# Reshaping a minibinder for a Vicia replication protein A domain

The binder covers a surface formed by a short helix, neighbouring strands and several loops, where charged side chains lie among aromatic and aliphatic ones. This surface belongs to the target, a Vicia protein containing the first OB fold domain of the replication protein A 70 kDa DNA-binding subunit B/D.

Target sequence: MASVRCDYVTEITPAKESWDVVVQVIRLWFVSNMNSKQKYYVMEMVLMGEKGDNIQASVKKNLLSRFDNKIREGIVYNFKYFGVAANTGVYRTIKHQFKLNLQNPTVVTEVGAD

Starting design, a minibinder of 64 residues: DYVPPREQQAKMSKKEFFEFFEKEKKEVLEEVKKRGFSKEQTKEVEKHFQEWYEDSYKNRLKRQ

Backbone model:
């Protein structure tokens, strides 16, 4: 059966390694180093879960080519198999204790596109 | 300073894109194996990765 209900964003902790959530990407931006010739991109996102909770998510430079063409601001996605880490970033509008890191096995599927 | 990685993909030849894809696929499958994904989970990740490759290559040519 492939119709198992998704996890809620409020349930996300590092204790579980396999998550399946439905989220809307309400903000998406790229971060670069403006002070060097090396152009570093991290893609940052604010995701909103089904209950309206927000959580921050990031894609590091080495994975940008996997996800930067697949994820757009304003769209609803199913995210699976991402990593969870402590939220130690400076983007303080997000109060969730944890953040998502997209990883090599992360699956992102647009909800409603099929 | 915020040039997206897709602009870099548009500069790759077909061969360079294929070689990049094969390297990334190998890394993904190695991590899946290390994490002990089930056969079903592994197939899902592989399918998602293959779809990413096909979509990215198709859209690479549309950047002109």
């Amino acid at each position: 059966m492939a119709s198992v209900r998704c996890d809620y964003v409020t349930e996300i902790t590092p204790a579980k390694e396999s998550w399946d959530v439905v989220v809307q990407v309400i903000r998406l931006w790229f971060v670069s180093n403006m002070n060097s010739k090396q152009k570093y991109y991290v893609m940052e996102m604010v995701l909103m879960g089904e209950k309206g909770d927000n959580i921050q998510a990031s894609v590091k430079k080495n994975l940008l080519s996997r996800f930067d063409n697949k994820i757009r601001e304003g769209i609803v996605y199913n995210f699976k198999y991402f990593g969870v880490a402590a939220n130690t970033g400076v983007y303080r509008t997000i109060k969730h204790q944890f953040k998502l890191n997209l990883q090599n096995p992360t699956v992102v599927t647009e909800v409603g596109a099929d | 300073d915020y040039v997206p990685p897709r602009e870099q993909q548009a500069k790759m030849s077909k061969k360079e894109f294929f070689e990049f894809f094969e390297k990334e696929k190998k890394e993904v499958l190695e991590e899946v194996k290390k994490r002990g994904f089930s056969k079903e989970q592994t197939k899902e990740v592989e399918k998602h990765f293959q779809e990413w490759y096909e979509d990215s290559y198709k859209n690479r040519l549309k950047r002109q």

The starting binder has three helices. The first touches the target's Asn69, the second lies against its Gln103 to Pro105 loop, and the third runs from its Lys80 and Tyr81, past Val107 and Val108, to Ser65 and Arg66.

All structures and binding changes here are computed, and none is measured. Each variant is made from, and compared with, the best design so far, called the current lead.

## 1. Binder position 48

The predicted binding call for leucine in place of His48 is a loss. On the third helix, the histidine rests against the target's Val107 and Val108 and hydrogen-bonds to the Val108 backbone. Leucine could suit the valines, but its side chain cannot make that bond, which may explain the loss. The variant cannot be placed reliably on the target, so its contacts are unknown. His48 stays.

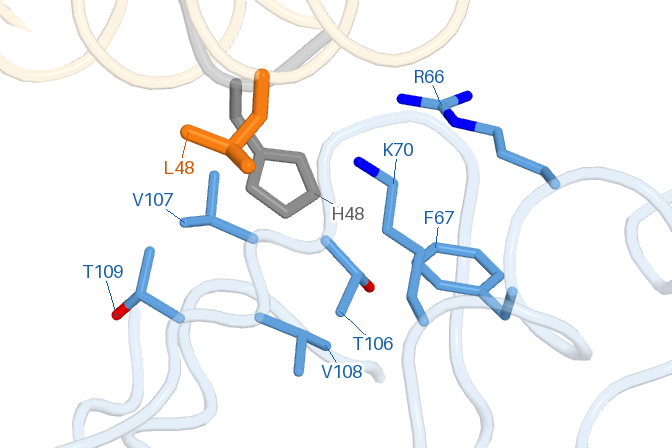
Leucine (orange) in place of His48 (gray), with target residues in blue, including Lys70, Val107 and Val108. Dashes in these pictures mark polar contacts in a single prediction; the text follows the consensus of the predictions, so the two can differ.

## 2. Binder positions 27 and 41

For serine in place of Glu27 and tryptophan in place of Gln41, the computed verdict is a large loss. Glu27, on the second helix, only grazes the target's Asn104, while Gln41, on the third, leans on its Tyr81. A bulky indole may fit badly beside that ring, but with two mutations and no dependable model of the complex, the cause remains open. Neither is kept.

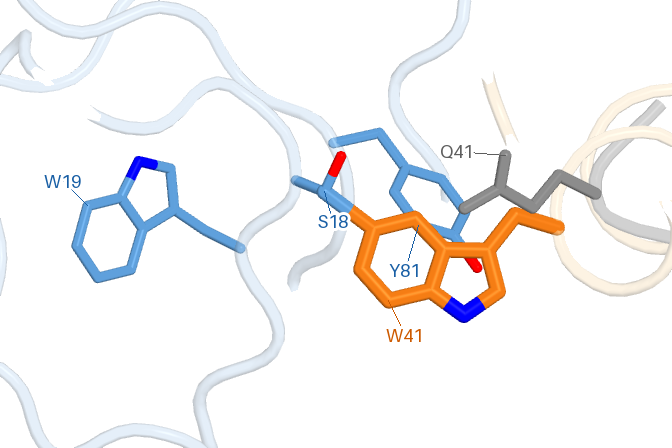
Tryptophan in place of Gln41, near the target's Ser18, Trp19 and Tyr81.

## 3. Binder position 8

In the variant with arginine in place of Gln8, predicted recognition of the target improves over the current lead. Neither side chain makes a lasting target contact from this first-helix position. Elsewhere, binder Glu31 and His48 stop packing against target Asn104 and Val108, respectively. The contacts do not explain the gain, but Arg8 is carried forward.

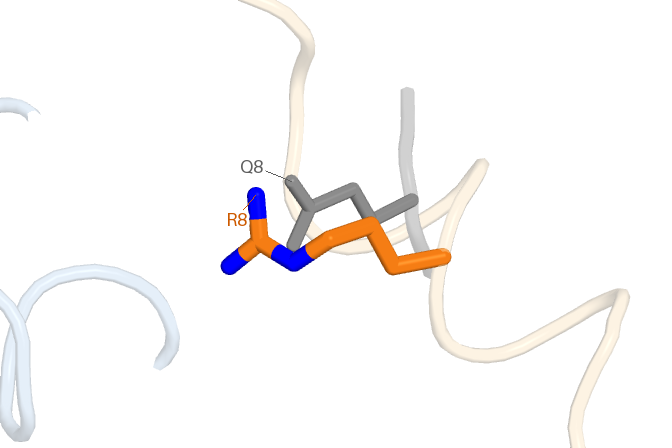
Arginine in place of Gln8, with no target residue near enough to draw.

## 4. Binder positions 35 and 41

Serine in place of Arg35, together with aspartate in place of Gln41, is predicted to be strongly affinity-reducing. From the second helix, Arg35 hydrogen-bonds to the target's Gln103 and Glu17 backbone and lies against Pro105. The much shorter serine keeps none of this. Asp41 still meets target Tyr81 and adds a hydrogen bond to it, so losing arginine's reach seems the likelier cause, although the pair does not isolate it. Both are dropped.

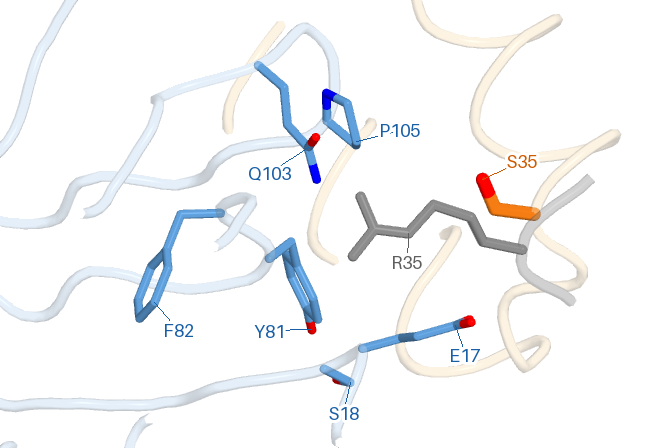
Serine in place of Arg35, with target residues including Glu17, Gln103 and Pro105.

## 5. Binder positions 24 and 44

With glutamine in place of both Glu24 and Glu44, the binder is expected to grip the target worse. Glu24, on the second helix, loses only a faint touch on target Asn62. Glu44, on the third, sits against the target's Lys80, Tyr81 and Val107, forming a salt bridge to the lysine and a hydrogen bond to the tyrosine. Neutral Gln44 hydrogen-bonds to both but gives up the packing and the charge pair, a plausible source of the loss. The current lead stands.

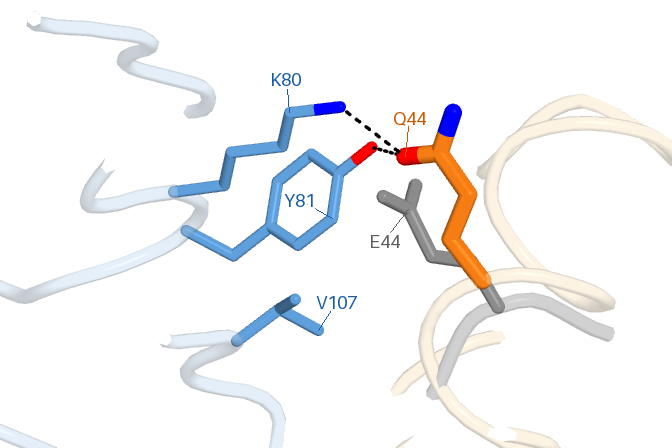
Glutamine in place of Glu44, beside the target's Lys80, Tyr81 and Val107.

## 6. Binder positions 2 and 44

The modelled binding call for histidine in place of Tyr2 and threonine in place of Glu44 is a large loss. Tyr2, in the binder's opening loop, nestles against the target's Phe30, Tyr41 and Asp68 and hydrogen-bonds to the aspartate. Histidine offers a smaller, more polar ring, and threonine lacks the charge to pair with target Lys80. Either could matter, and no trustworthy placement emerges to help separate them. Neither is retained.

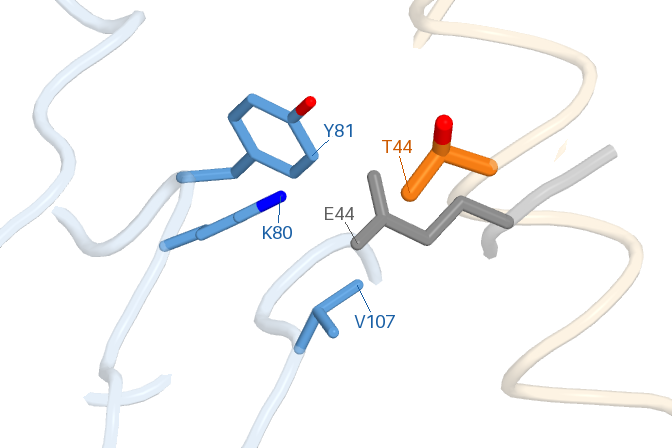
Threonine in place of Glu44, near the target's Lys80, Tyr81 and Val107.

## 7. Binder position 24

For histidine in place of Glu24, the predicted verdict is neutral. Where glutamate brushes target Asn62, histidine hydrogen-bonds to Arg66. The binder's first few residues also gain hydrogen bonds to target Asn62 and Ser65, while some packing against target Tyr41 and Ser65 disappears. These changes may roughly cancel, and Glu24 remains.

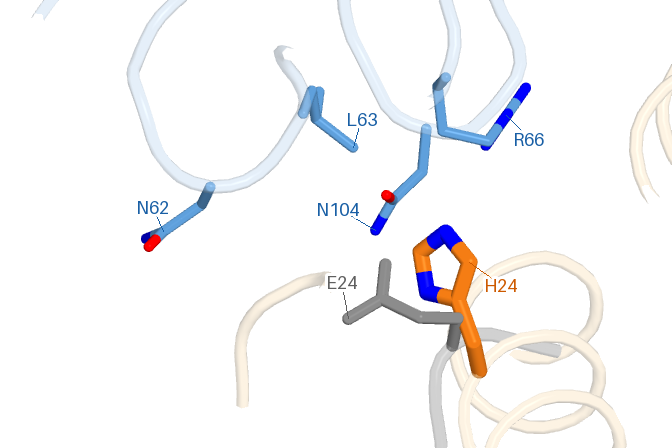
Histidine in place of Glu24, with the target's Asn62, Leu63, Arg66 and Asn104.

## 8. Binder positions 31 and 60

In the variant with serine in place of Glu31 and tyrosine in place of Arg60, computed recognition is better than in the current lead. Ser31, on the second helix, touches target Pro105 as the glutamate does. Position 60, on the third, has no persistent target contact with either side chain. The contacts offer no explanation, and neither mutation can take the credit alone. Both are carried forward with Arg8.

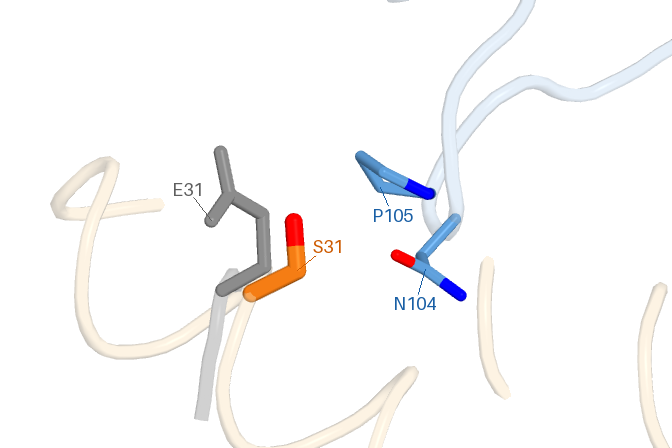
Serine in place of Glu31, beside the target's Asn104 and Pro105.

## 9. Binder position 45

Leucine in place of Val45 is predicted to reduce affinity sharply. On the third helix, valine fits against the target's Tyr81 and Pro105, whereas leucine keeps only the proline. Binder Val32 and Phe49 gain packing, but Arg35 loses its hold on target Gln103 and Pro105, and binder His48 loses its bond to the Val108 backbone. Leucine's shape may push the surrounding interface out of register. Val45 stays.

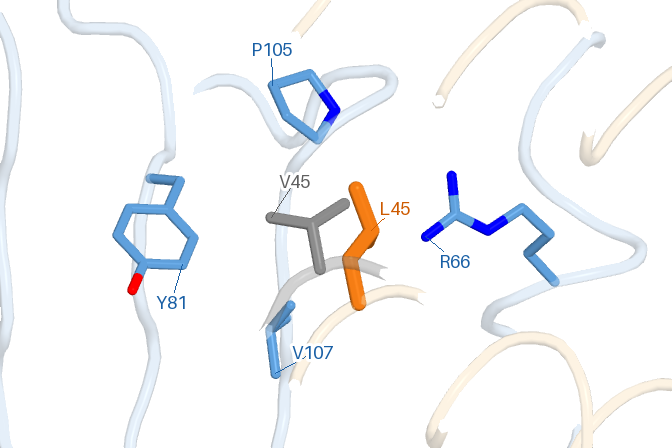
Leucine in place of Val45, among the target's Arg66, Tyr81, Pro105 and Val107.

## 10. Binder position 45

With isoleucine in place of Val45, the binder's predicted grip is about the same. Isoleucine preserves contact with both target Tyr81 and Pro105. It is as large as leucine but, like valine, branches at the beta carbon, which suggests that shape matters more here than one added carbon. The current lead keeps valine.

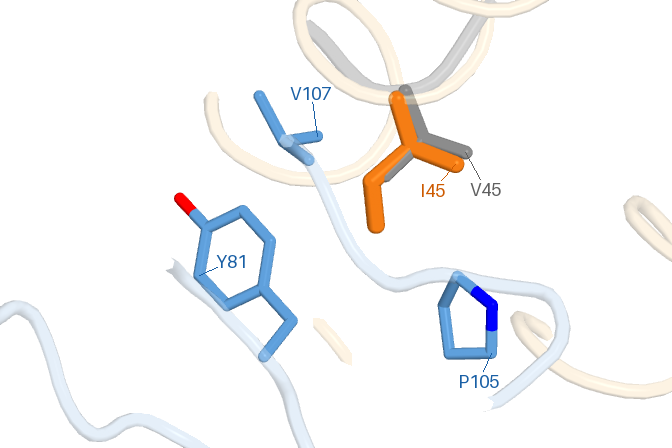
Isoleucine in place of Val45, beside the target's Tyr81, Pro105 and Val107.

## 11. Binder position 20

The computed binding call for tyrosine in place of Phe20 is essentially no change. This second-helix phenylalanine just reaches target Ser65, and tyrosine forms a hydrogen bond to it. Such a bond may gain little if it merely replaces bonds to water. Phe20 is retained.

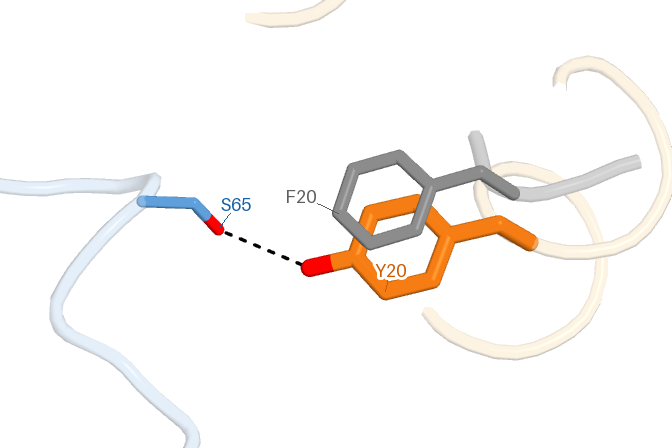
Tyrosine in place of Phe20, next to the target's Ser65.

## 12. Binder position 44

For tyrosine in place of Glu44, the modelled verdict is a loss. The ring lies against the target's Lys80, Tyr81 and Val107 but makes neither the salt bridge to Lys80 nor the hydrogen bond to Tyr81. Binder His48 also loses contacts with target Arg66, Lys70 and Val108. This single mutation supports the inference that glutamate's charge matters, since the glutamine and threonine variants remove it too. Glu44 stays.

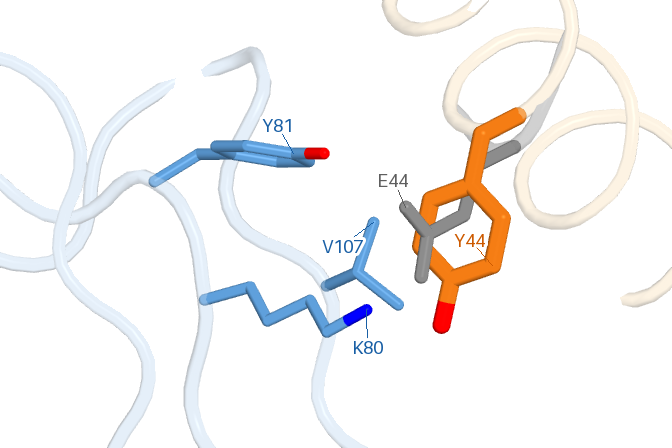
Tyrosine in place of Glu44, with the target's Lys80, Tyr81 and Val107.

## 13. Binder position 5

In the variant with phenylalanine in place of Pro5, predicted recognition improves over the current lead. Proline, in the first helix, rests on the target's Ser65 and Asp68. Phenylalanine keeps the Ser65 contact and hydrogen-bonds to Asp68 through its backbone, while binder Tyr2 gains contact with target Leu64. Proline has no backbone amide hydrogen to donate, so the benefit may come from the main chain. Phe5 is carried forward.

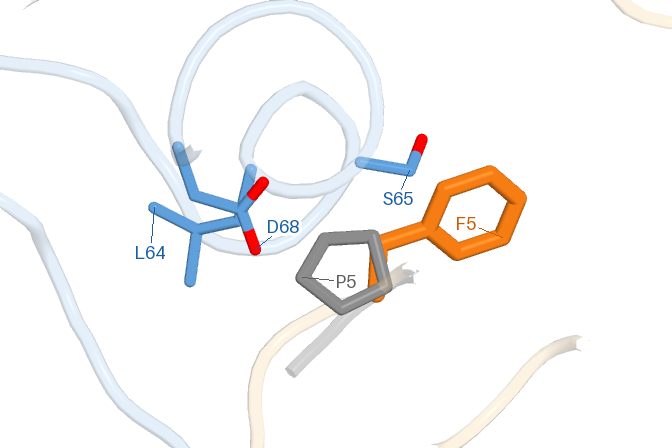
Phenylalanine in place of Pro5, near the target's Leu64, Ser65 and Asp68.

## 14. Binder positions 2 and 52

Arginine in place of Tyr2, combined with glutamine in place of Trp52, is computed to be strongly affinity-reducing. Arg2 keeps none of tyrosine's contacts with the target's Phe30, Tyr41, Leu64 and Asp68. On the third helix, Trp52 covers target Ser65 and Arg66 and bonds to the Ser65 backbone, whereas glutamine packs and hydrogen-bonds only with Arg66.

Binder Phe49 gains contact with that arginine, but Phe5, Arg6 and His48 lose contacts with target Asp68, Asn69 and Lys70, respectively. Removing both aromatic rings probably loosens the fit along the target's helix, though their shares cannot be separated. Both mutations are discarded.

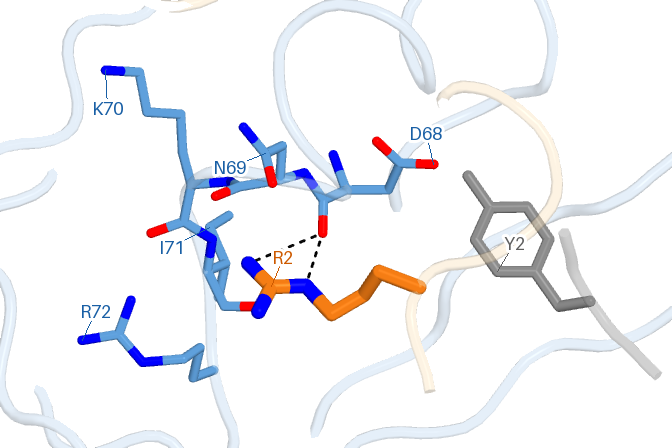
Arginine in place of Tyr2, with the old binder laid onto the new pose and target residues Asp68 through Arg72 drawn.

## 15. Binder positions 18 and 35

With aspartate in place of Phe18 and lysine in place of Arg35, the binder is expected to hold the target about equally well. Position 18, on the second helix, has no regular target contact either way. Lys35 stays against target Pro105 and exchanges arginine's hydrogen bonds to Gln103 and the Glu17 and Tyr81 backbones for a salt bridge with Glu17. Binder Asp1 and Tyr2 add backbone hydrogen bonds to target Tyr41. Set beside the Ser35 variant, this suggests that a long, positive side chain suits the site. The current lead is unchanged.

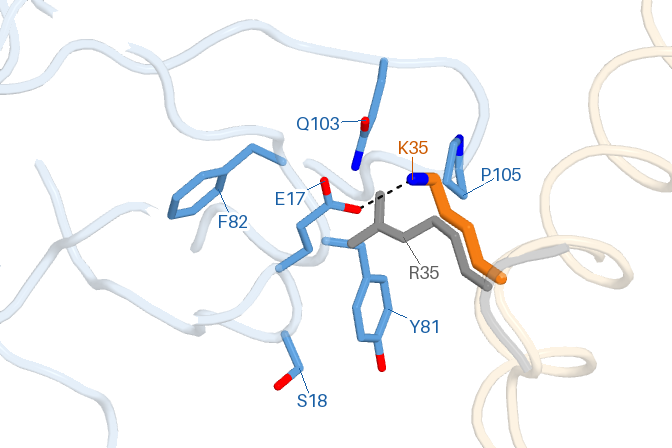
Lysine in place of Arg35, with target residues including Glu17, Tyr81, Gln103 and Pro105.

## 16. Binder position 5

The predicted binding call for histidine in place of Phe5 is no appreciable change. Histidine keeps both the packing against target Ser65 and the backbone bond to Asp68, and binder Phe20 also settles against Ser65. That two chemically different rings fare alike fits the idea that the backbone amide matters, although both also offer a flat packing surface. Phe5 remains.

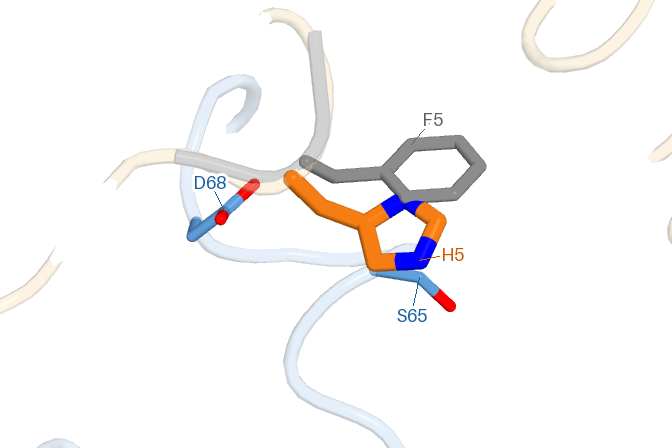
Histidine in place of Phe5, beside the target's Ser65 and Asp68.

## The final design

The best design is variant 13, with phenylalanine in place of Pro5, arginine in place of Gln8, serine in place of Glu31 and tyrosine in place of Arg60. It is predicted to bind far better than the starting design, and its interface is modelled with confidence.

Final sequence: DYVPFRERQAKMSKKEFFEFFEKEKKEVLESVKKRGFSKEQTKEVEKHFQEWYEDSYKNYLKRQ

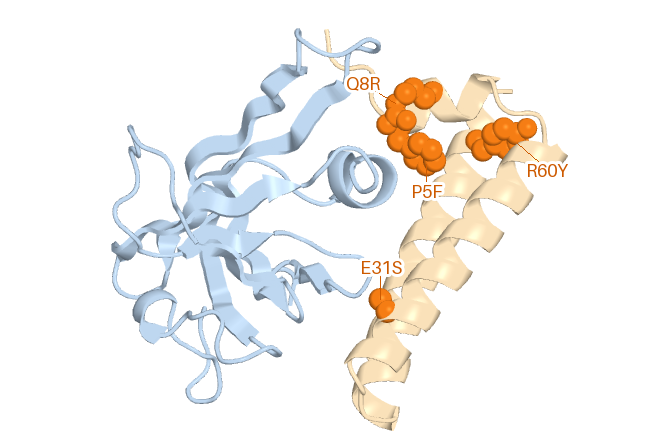
The whole final complex, with the target pale blue, the binder pale orange and side chains that differ from the start as orange spheres.

## What this target wants from a binder

Around the target's Lys80, Tyr81 and Pro105, the predictions favor glutamate at binder position 44, a beta-branched valine or isoleucine at 45, and a long, positive arginine or lysine at 35. Nearby, they favor histidine at 48, which can hydrogen-bond to the target's Val108 backbone.

Along the target's helix, they favor binder Tyr2 against Phe30, Tyr41, Leu64 and Asp68, and binder Trp52 across Ser65 and Arg66, though both inferences rest on paired mutations. Binder position 5 does better with phenylalanine or histidine, whose backbones can donate a hydrogen bond, than with proline. Arg8 and the Ser31 and Tyr60 pair are also favored in the binder, for reasons the contacts do not reveal.

The predictions argue against leucine at binder position 45 or 48 and against removing the charge at 44. More tentatively, they disfavor a short side chain at 35 and tryptophan at 41. Extra hydrogen bonds from positions 20 and 24 bring no clear predicted benefit.